The target is a PAS domain-containing protein from Rhodospirillales, possibly just one domain of it. The site is a patch of loops and neighboring helices, where aromatic side chains mix with charged ones.

Target sequence: MVESSSDNQKNKASPRYITSRALLANCHPKIAEIFHYWNRKRGDRRMPSRSEIAPEDFVSHLPGILLVDVEGLDRNGVGIFRYRVVGTEEVALRGYDPTGRDVREGFFGPSLEDVIECYDYVRREGIFIYDPLEYETPDGRWRDESTIFLPLSEDGDTVSQIMVYSIKRDSKFTF

Starting nanobody: QVQLQESGGGLVQAGGSLRLSCAASGNTLSKYANGWYRQAPGKEREFVAAINPVGATIYADSVKGRFTISRDNAKNTVYLQMNSLKPEDTAVYYCASGFGYYWGQGTQVTVSS

Predicted complex (target, then binder):
């Protein structure tokens, strides 16, 4: 069955996402560092396994790291995601610690629907995405972060976890 | 354009209660996380409570059991019920939508002993 244009919105809803090495042309150095690490660990495979990811190799990134488990699919075929690791900077910026919660219940950021779409796109495709997006609010103040989503797999095909790294640019408004 | 308007602040004696309201125009609050933050003089703004699109809630440890966040979708309004108020709850309370994409102007809450 050919999917409708609304079903194709999942793929079209990511035109700002970068899914190739082109991300390196215009990204924060720390994004490049964690991408190169992940890319090196996977080698010729689509994704590295969790056991190949050693936190001691990227200590300076850990405060901005999320690790999300993929716990299967819901009744609509969308991934079920759970926060497993939440870096200390992410906890501090949020003002709460969502560790252990299902993402649908533990995400209190700008758009739950968008974050689920992002995780589910990564799960379905088994590829990294880089979101360079910076939002300008209607009052002219910026709310922004650059985020990279790096899938992990235990069998080479099924995404079992997603490692996420966010770097914030300076903003007048945080938590 | 989105606008958030807080109301319900004021002066109250310790042990008392207040209910803050945040009415929104220009968006549908139930599609976003909505929250309350507060800022006391000389301190950084701190998180108080939030409710997300599926109705999950989370609270700062300092207000758990005393404050309750809720949402009325028909009125496009988020509430913060504040019970057992303490002098340390004195602050300007801000409503936020989209985790800080939109902010209200703030409403003063003063708790006297």

Every structure and binding effect here comes from computation, not experiment. Residues are numbered sequentially along each chain, without an antibody numbering scheme. Each mutant is built from, and compared with, the best design so far, called the parent.

## Mutant 1: V54I

V54 sits in the binder's CDR2, with no contacts to assign because the starting design has no reliable pose. V54I is predicted to raise affinity and becomes the parent. A pose emerges with I54 against the target's R104, perhaps because the extra carbon reaches the arginine's nonpolar stem.

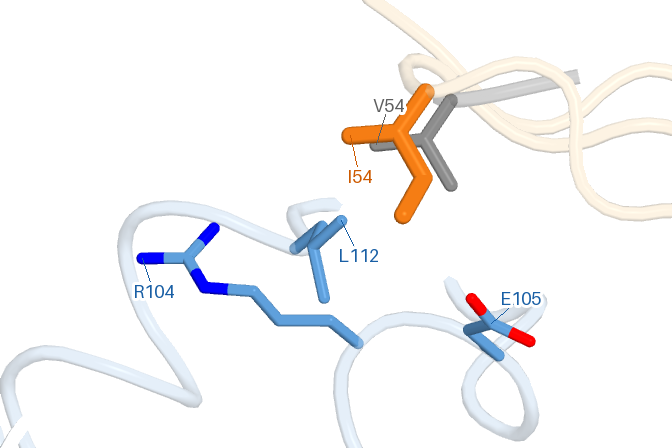
V54I near R104, E105 and L112, with the old side chain gray, the new one orange and target residues blue. These views use one predicted model apiece and draw its polar contacts as dashes; the description keeps to bonds found in a majority of the models.

## Mutant 2: A50W/A56N/Y101K

In CDR2, A50 rests on the target's F108 and A56 on its E105, while CDR3's Y101 lies against target Y135 and T137. Versus the parent, the mutant is predicted to bind far worse. No credible pose remains. Tryptophan may crowd F108, but any of these mutations could be responsible.

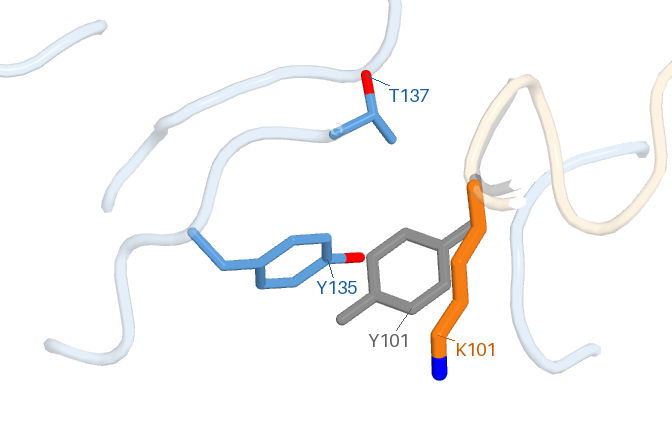
Y101K laid onto the parent's pose, beside target Y135 and T137.

## Mutant 3: P53A/A56D/Y101W

CDR2's P53 touches the target's L112, and A56 and Y101 have the same partners as before. This mutant likely loses on binding by a wide margin. Its placement becomes uncertain. Aspartate could be repelled by the target's E105, and losing proline could loosen the loop, but neither effect is isolated.

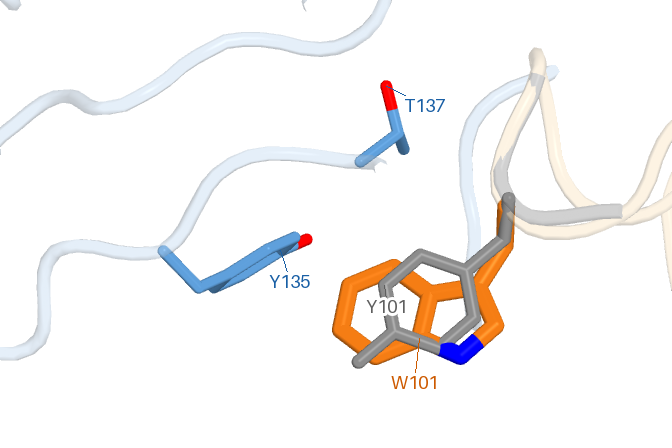
Y101W laid onto the parent's pose, beside target Y135 and T137.

## Mutant 4: N52L

N52, in CDR2, hydrogen-bonds to the target backbone at R104 and F107 and leans on F108. N52L sharply lowers predicted affinity. The pose dissolves too. Leucine is similar in size but its side chain cannot hydrogen-bond, so the asparagine's amide probably anchors this loop.

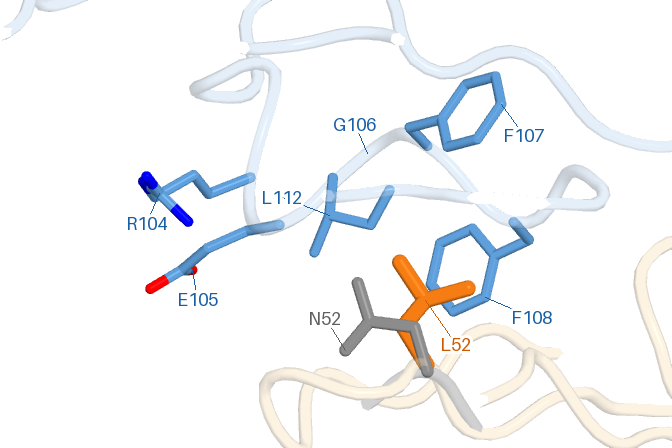
N52L laid onto the parent's pose, near target R104, F107 and F108.

## Mutant 5: A50K/I51L/F99L

A50 contacts the target's F108, which neighboring I51 only grazes. CDR3's F99 lies across target R94, Y96, F108 and G109. The mutant is modelled to bind far worse than the parent and has no dependable pose. A long, charged lysine may fit poorly against F108, though the blame cannot be divided.

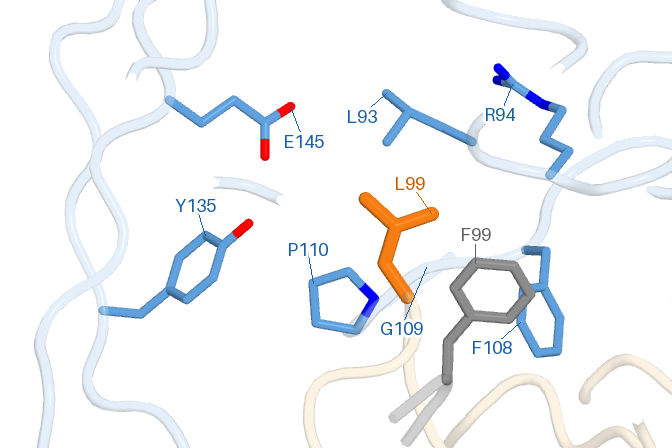
F99L with target R94, F108, G109 and P110.

## Mutant 6: Y101F

The binder's Y101 lies on target Y135 and T137. Y101F likely ties on binding, so the parent stays. Phenylalanine keeps those partners and adds P110 and R143, suggesting that the hydroxyl is dispensable.

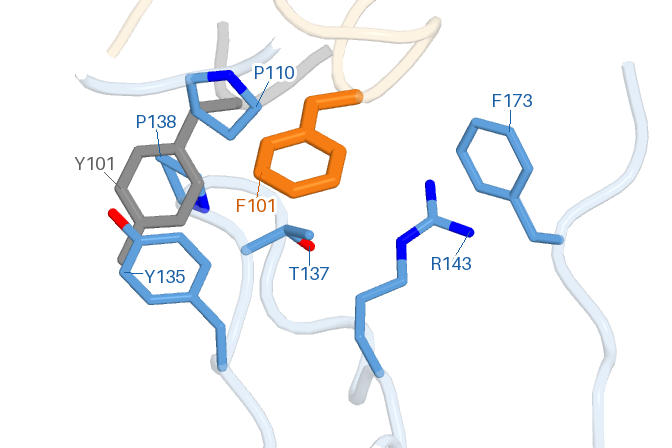
Y101F among target P110, Y135, T137 and R143.

## Mutant 7: G55D

G55, in CDR2, has no lasting contact with the target. G55D raises predicted affinity and is carried forward. Aspartate makes no steady contact either, but elsewhere the binder's I54 reaches target L112, Y32 meets P110, and Y37 hydrogen-bonds to the backbone of R94. The effect may be indirect, through loop shape or charge.

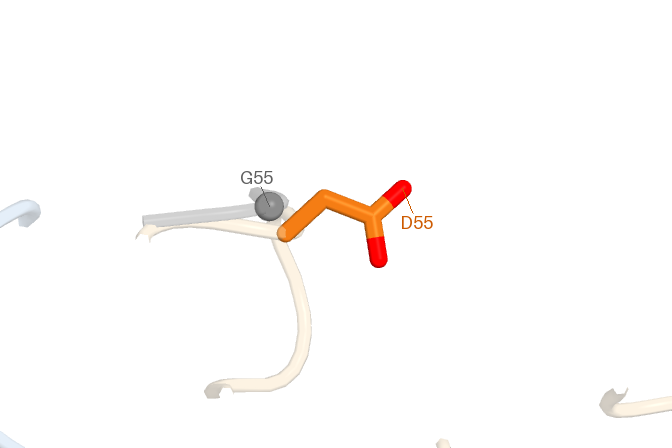
G55D, with no target residue close enough to draw.

## Mutant 8: G98A

CDR3's G98 just brushes target F108, G109 and P110. Versus the parent, G98A is expected to bind far worse. It has no convincing pose. The methyl group may be awkward so near the target's loop, or CDR3 may prefer glycine's flexibility.

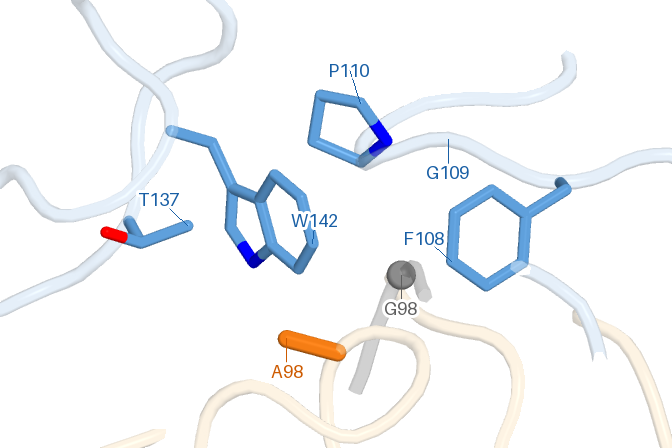
G98A beside target F108, G109 and P110.

## Mutant 9: T28P/D55G/G98A

Neither CDR1's T28 nor D55 holds a steady contact, and G98 skims the target's F108 to P110. The mutant likely loses on binding.

A98 grazes P110, while P28 and G55 engage nothing. The binder's R45 gains target F175, but the Y32 and Y37 contacts disappear, as does F99's contact with target F107. A pose survives, so alanine at 98 can fit. The contacts don't explain why this loss is milder than with G98A alone.

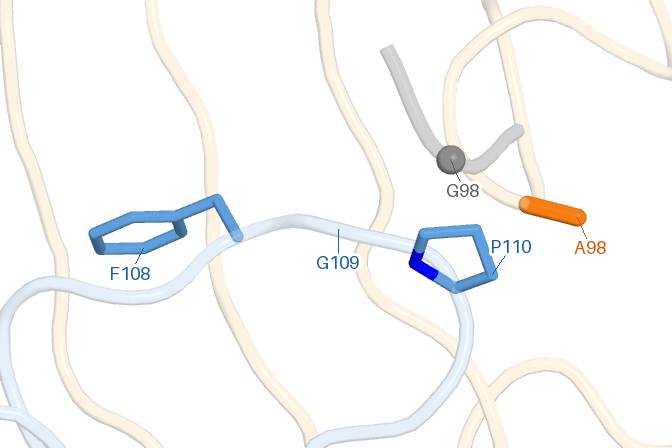
G98A in this triple mutant, near target F108, G109 and P110.

## Mutant 10: G100R

G100, in CDR3, makes no persistent contact. G100R greatly raises predicted affinity and becomes the parent. The arginine hydrogen-bonds to the backbone of the target's L93, plausibly because it is long enough to reach a carbonyl in that helix. The gain comes despite losing the Y32 and Y37 contacts and F99's packing on target R94.

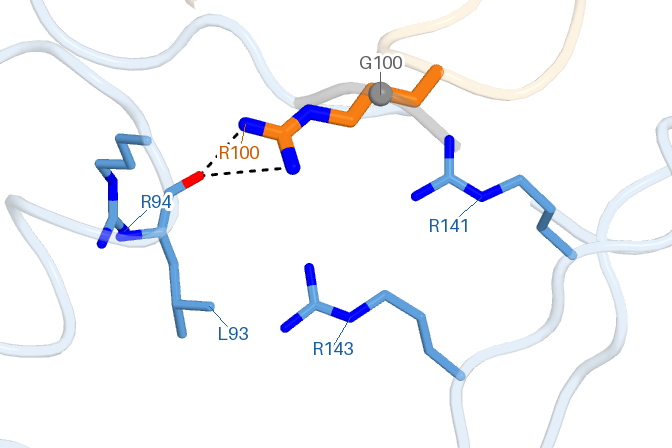
G100R near target L93, R94, R141 and R143.

## Mutant 11: R100Y

R100 supplies the hydrogen bond to the target's L93 backbone. Versus the parent, R100Y is predicted to bind worse. The pose shifts: Y100 settles on target R143 and F173, F99 regains R94, and Y101 meets R143. This added packing apparently cannot replace the arginine's bond.

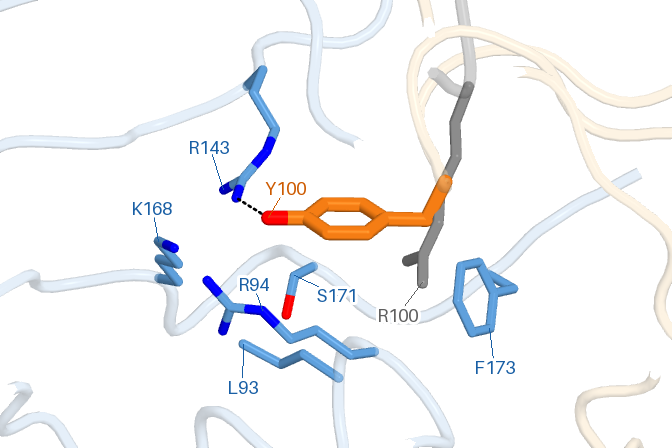
R100Y with target L93, R94, R143 and F173.

## Mutant 12: N52L/I54L/F99S

N52 bonds to the target's R104 and F107 backbone, I54 touches R104 and L112, and F99 covers G109 and P110. The mutant likely loses heavily on binding, and no clear pose is found. N52L did as much alone in an earlier parent, so we learn little about the other mutations.

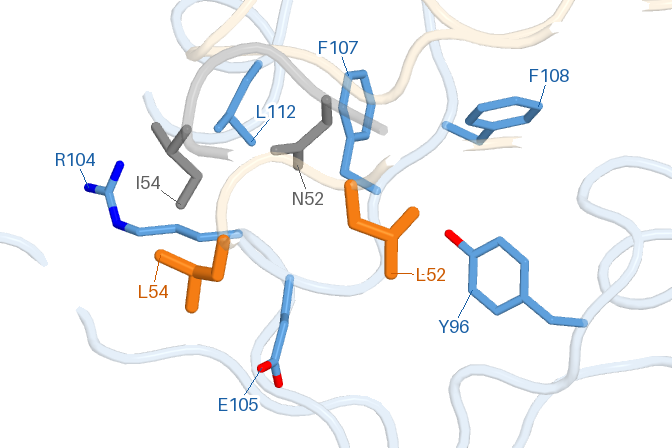
N52L and I54L near target R104, F107, F108 and L112.

## Mutant 13: I51V

The binder's I51 makes only glancing contact with target F108. I51V leaves predicted affinity about the same and is not kept. Valine grazes F108 too, so the missing carbon probably did little at the interface.

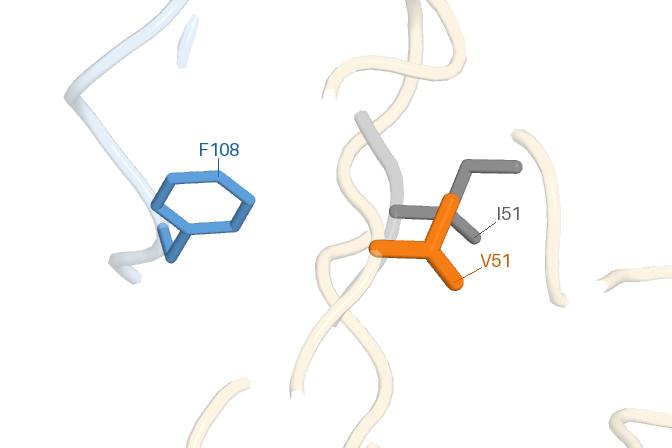
I51V beside target F108.

## Mutant 14: I58T/F99M/Y101F

CDR2's I58 nestles against target Y96, R101 and F108. The binder's F99 covers G109 and P110, and its Y101 touches Y135, T137 and P138. The mutant is modelled to bind worse than the parent.

T58 loses target R101, M99 moves to F108, and F101 trades Y135 for P110 and R143. The binder's R100 also loses its bond to L93. Y101F was neutral earlier, which points tentatively to the other mutations.

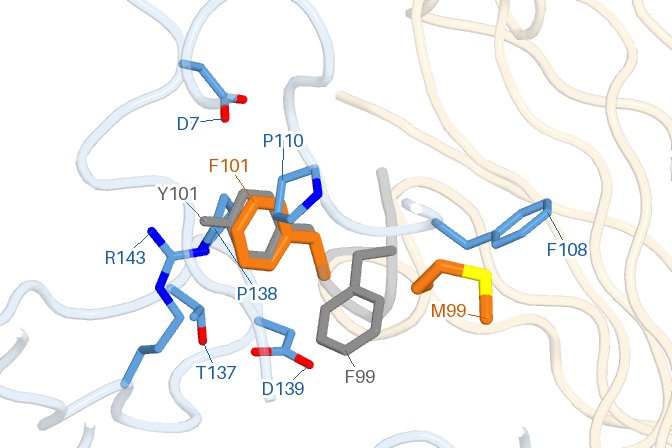
Y101F and F99M near target F108, P110, T137, P138 and R143.

## Mutant 15: I58F

I58 sits among the target's Y96, R101 and F108. Against the parent, I58F likely loses badly on binding. It has no trustworthy pose, perhaps because a rigid ring is too large for the space isoleucine fills.

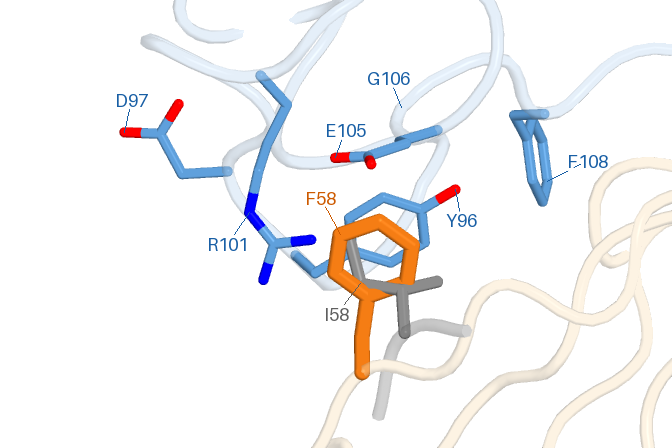
I58F among target Y96, R101 and F108.

## Mutant 16: F99G

The binder's F99 rests on target G109 and P110. F99G keeps predicted affinity roughly unchanged, and the parent stands. Glycine only skims F108, G109 and P110, so the ring seems to contribute little in this parent.

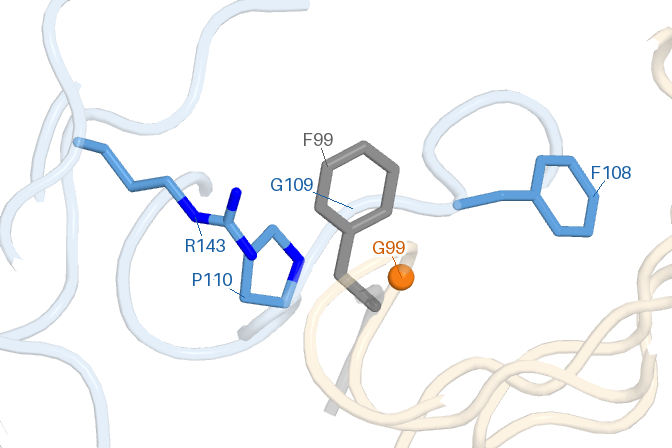
F99G beside target F108, G109 and P110.

## Mutant 17: F99W

The same F99, over target G109 and P110, now becomes tryptophan. The mutant is predicted to bind about as well as the parent and is not adopted. W99 keeps those contacts, and R100 adds a hydrogen bond to the target's R94 backbone with no evident benefit. Position 99 appears to accept very different sizes.

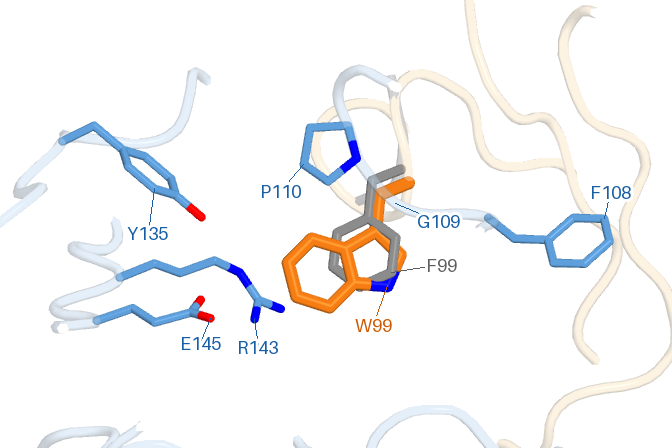
F99W near target F108, G109, P110 and Y135.

## Mutant 18: T57D/F99Y/Y102W

The backbone of CDR2's T57 hydrogen-bonds to target R101. In CDR3, F99 lies on G109 and P110, and Y102 grazes P138. The mutant likely wins on binding, and its mutations are kept.

D57 retains the backbone bond, Y99 adds target F108, and W102 has no steady contact. The binder's A56 also reaches F108, and R100 bonds to the R94 backbone. A negative charge near the target's R101 may help, as may fuller packing on F108, but no mutation can be credited alone.

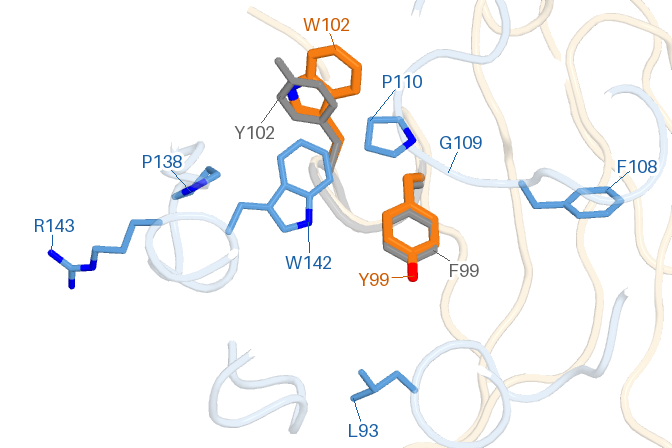
F99Y and Y102W with target F108, G109, P110 and P138.

## What this target wants

The best design carries V54I/G55D/T57D/F99Y/G100R/Y102W. It has a confidently modelled interface and is predicted to bind far better than the start.

Final sequence: QVQLQESGGGLVQAGGSLRLSCAASGNTLSKYANGWYRQAPGKEREFVAAINPIDADIYADSVKGRFTISRDNAKNTVYLQMNSLKPEDTAVYYCASGYRYWWGQGTQVTVSS

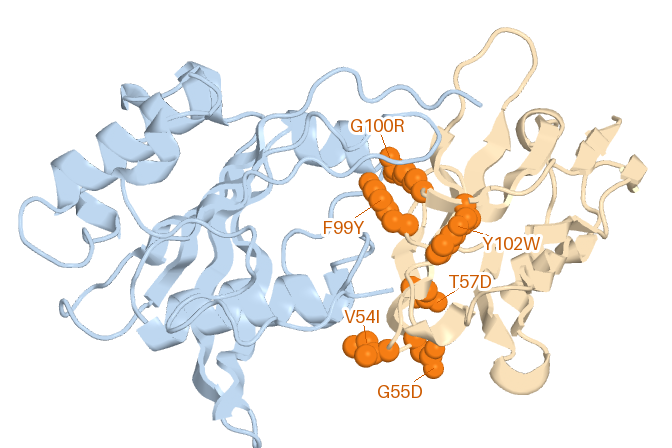
The final complex, with the target pale blue, the binder pale orange and side chains that differ from the start as orange spheres.

The predictions favor surrounding the target's F108, here with the binder's A33, A50, N52, A56, I58 and Y99. They also favor side chains that hydrogen-bond to the target's backbone: asparagine at 52 for R104 and F107, and arginine at 100 for L93 and R94.

Isoleucine suits position 54, against target R104 and L112, and position 58, against Y96, R101 and F108. Aspartate is favored at 55 despite making no steady contact. Binder position 101 takes tyrosine or phenylalanine near target T137, while 99 tolerates glycine or a large aromatic. Framework residues complete the modelled interface, with F47 on target G95 and Y96, and R45 and W103 on F175.

The predictions argue against leucine at 52, phenylalanine at 58, tyrosine at 100 and alanine in place of G98. Larger replacements for A50 and A56 look risky too, though they appeared only alongside other mutations.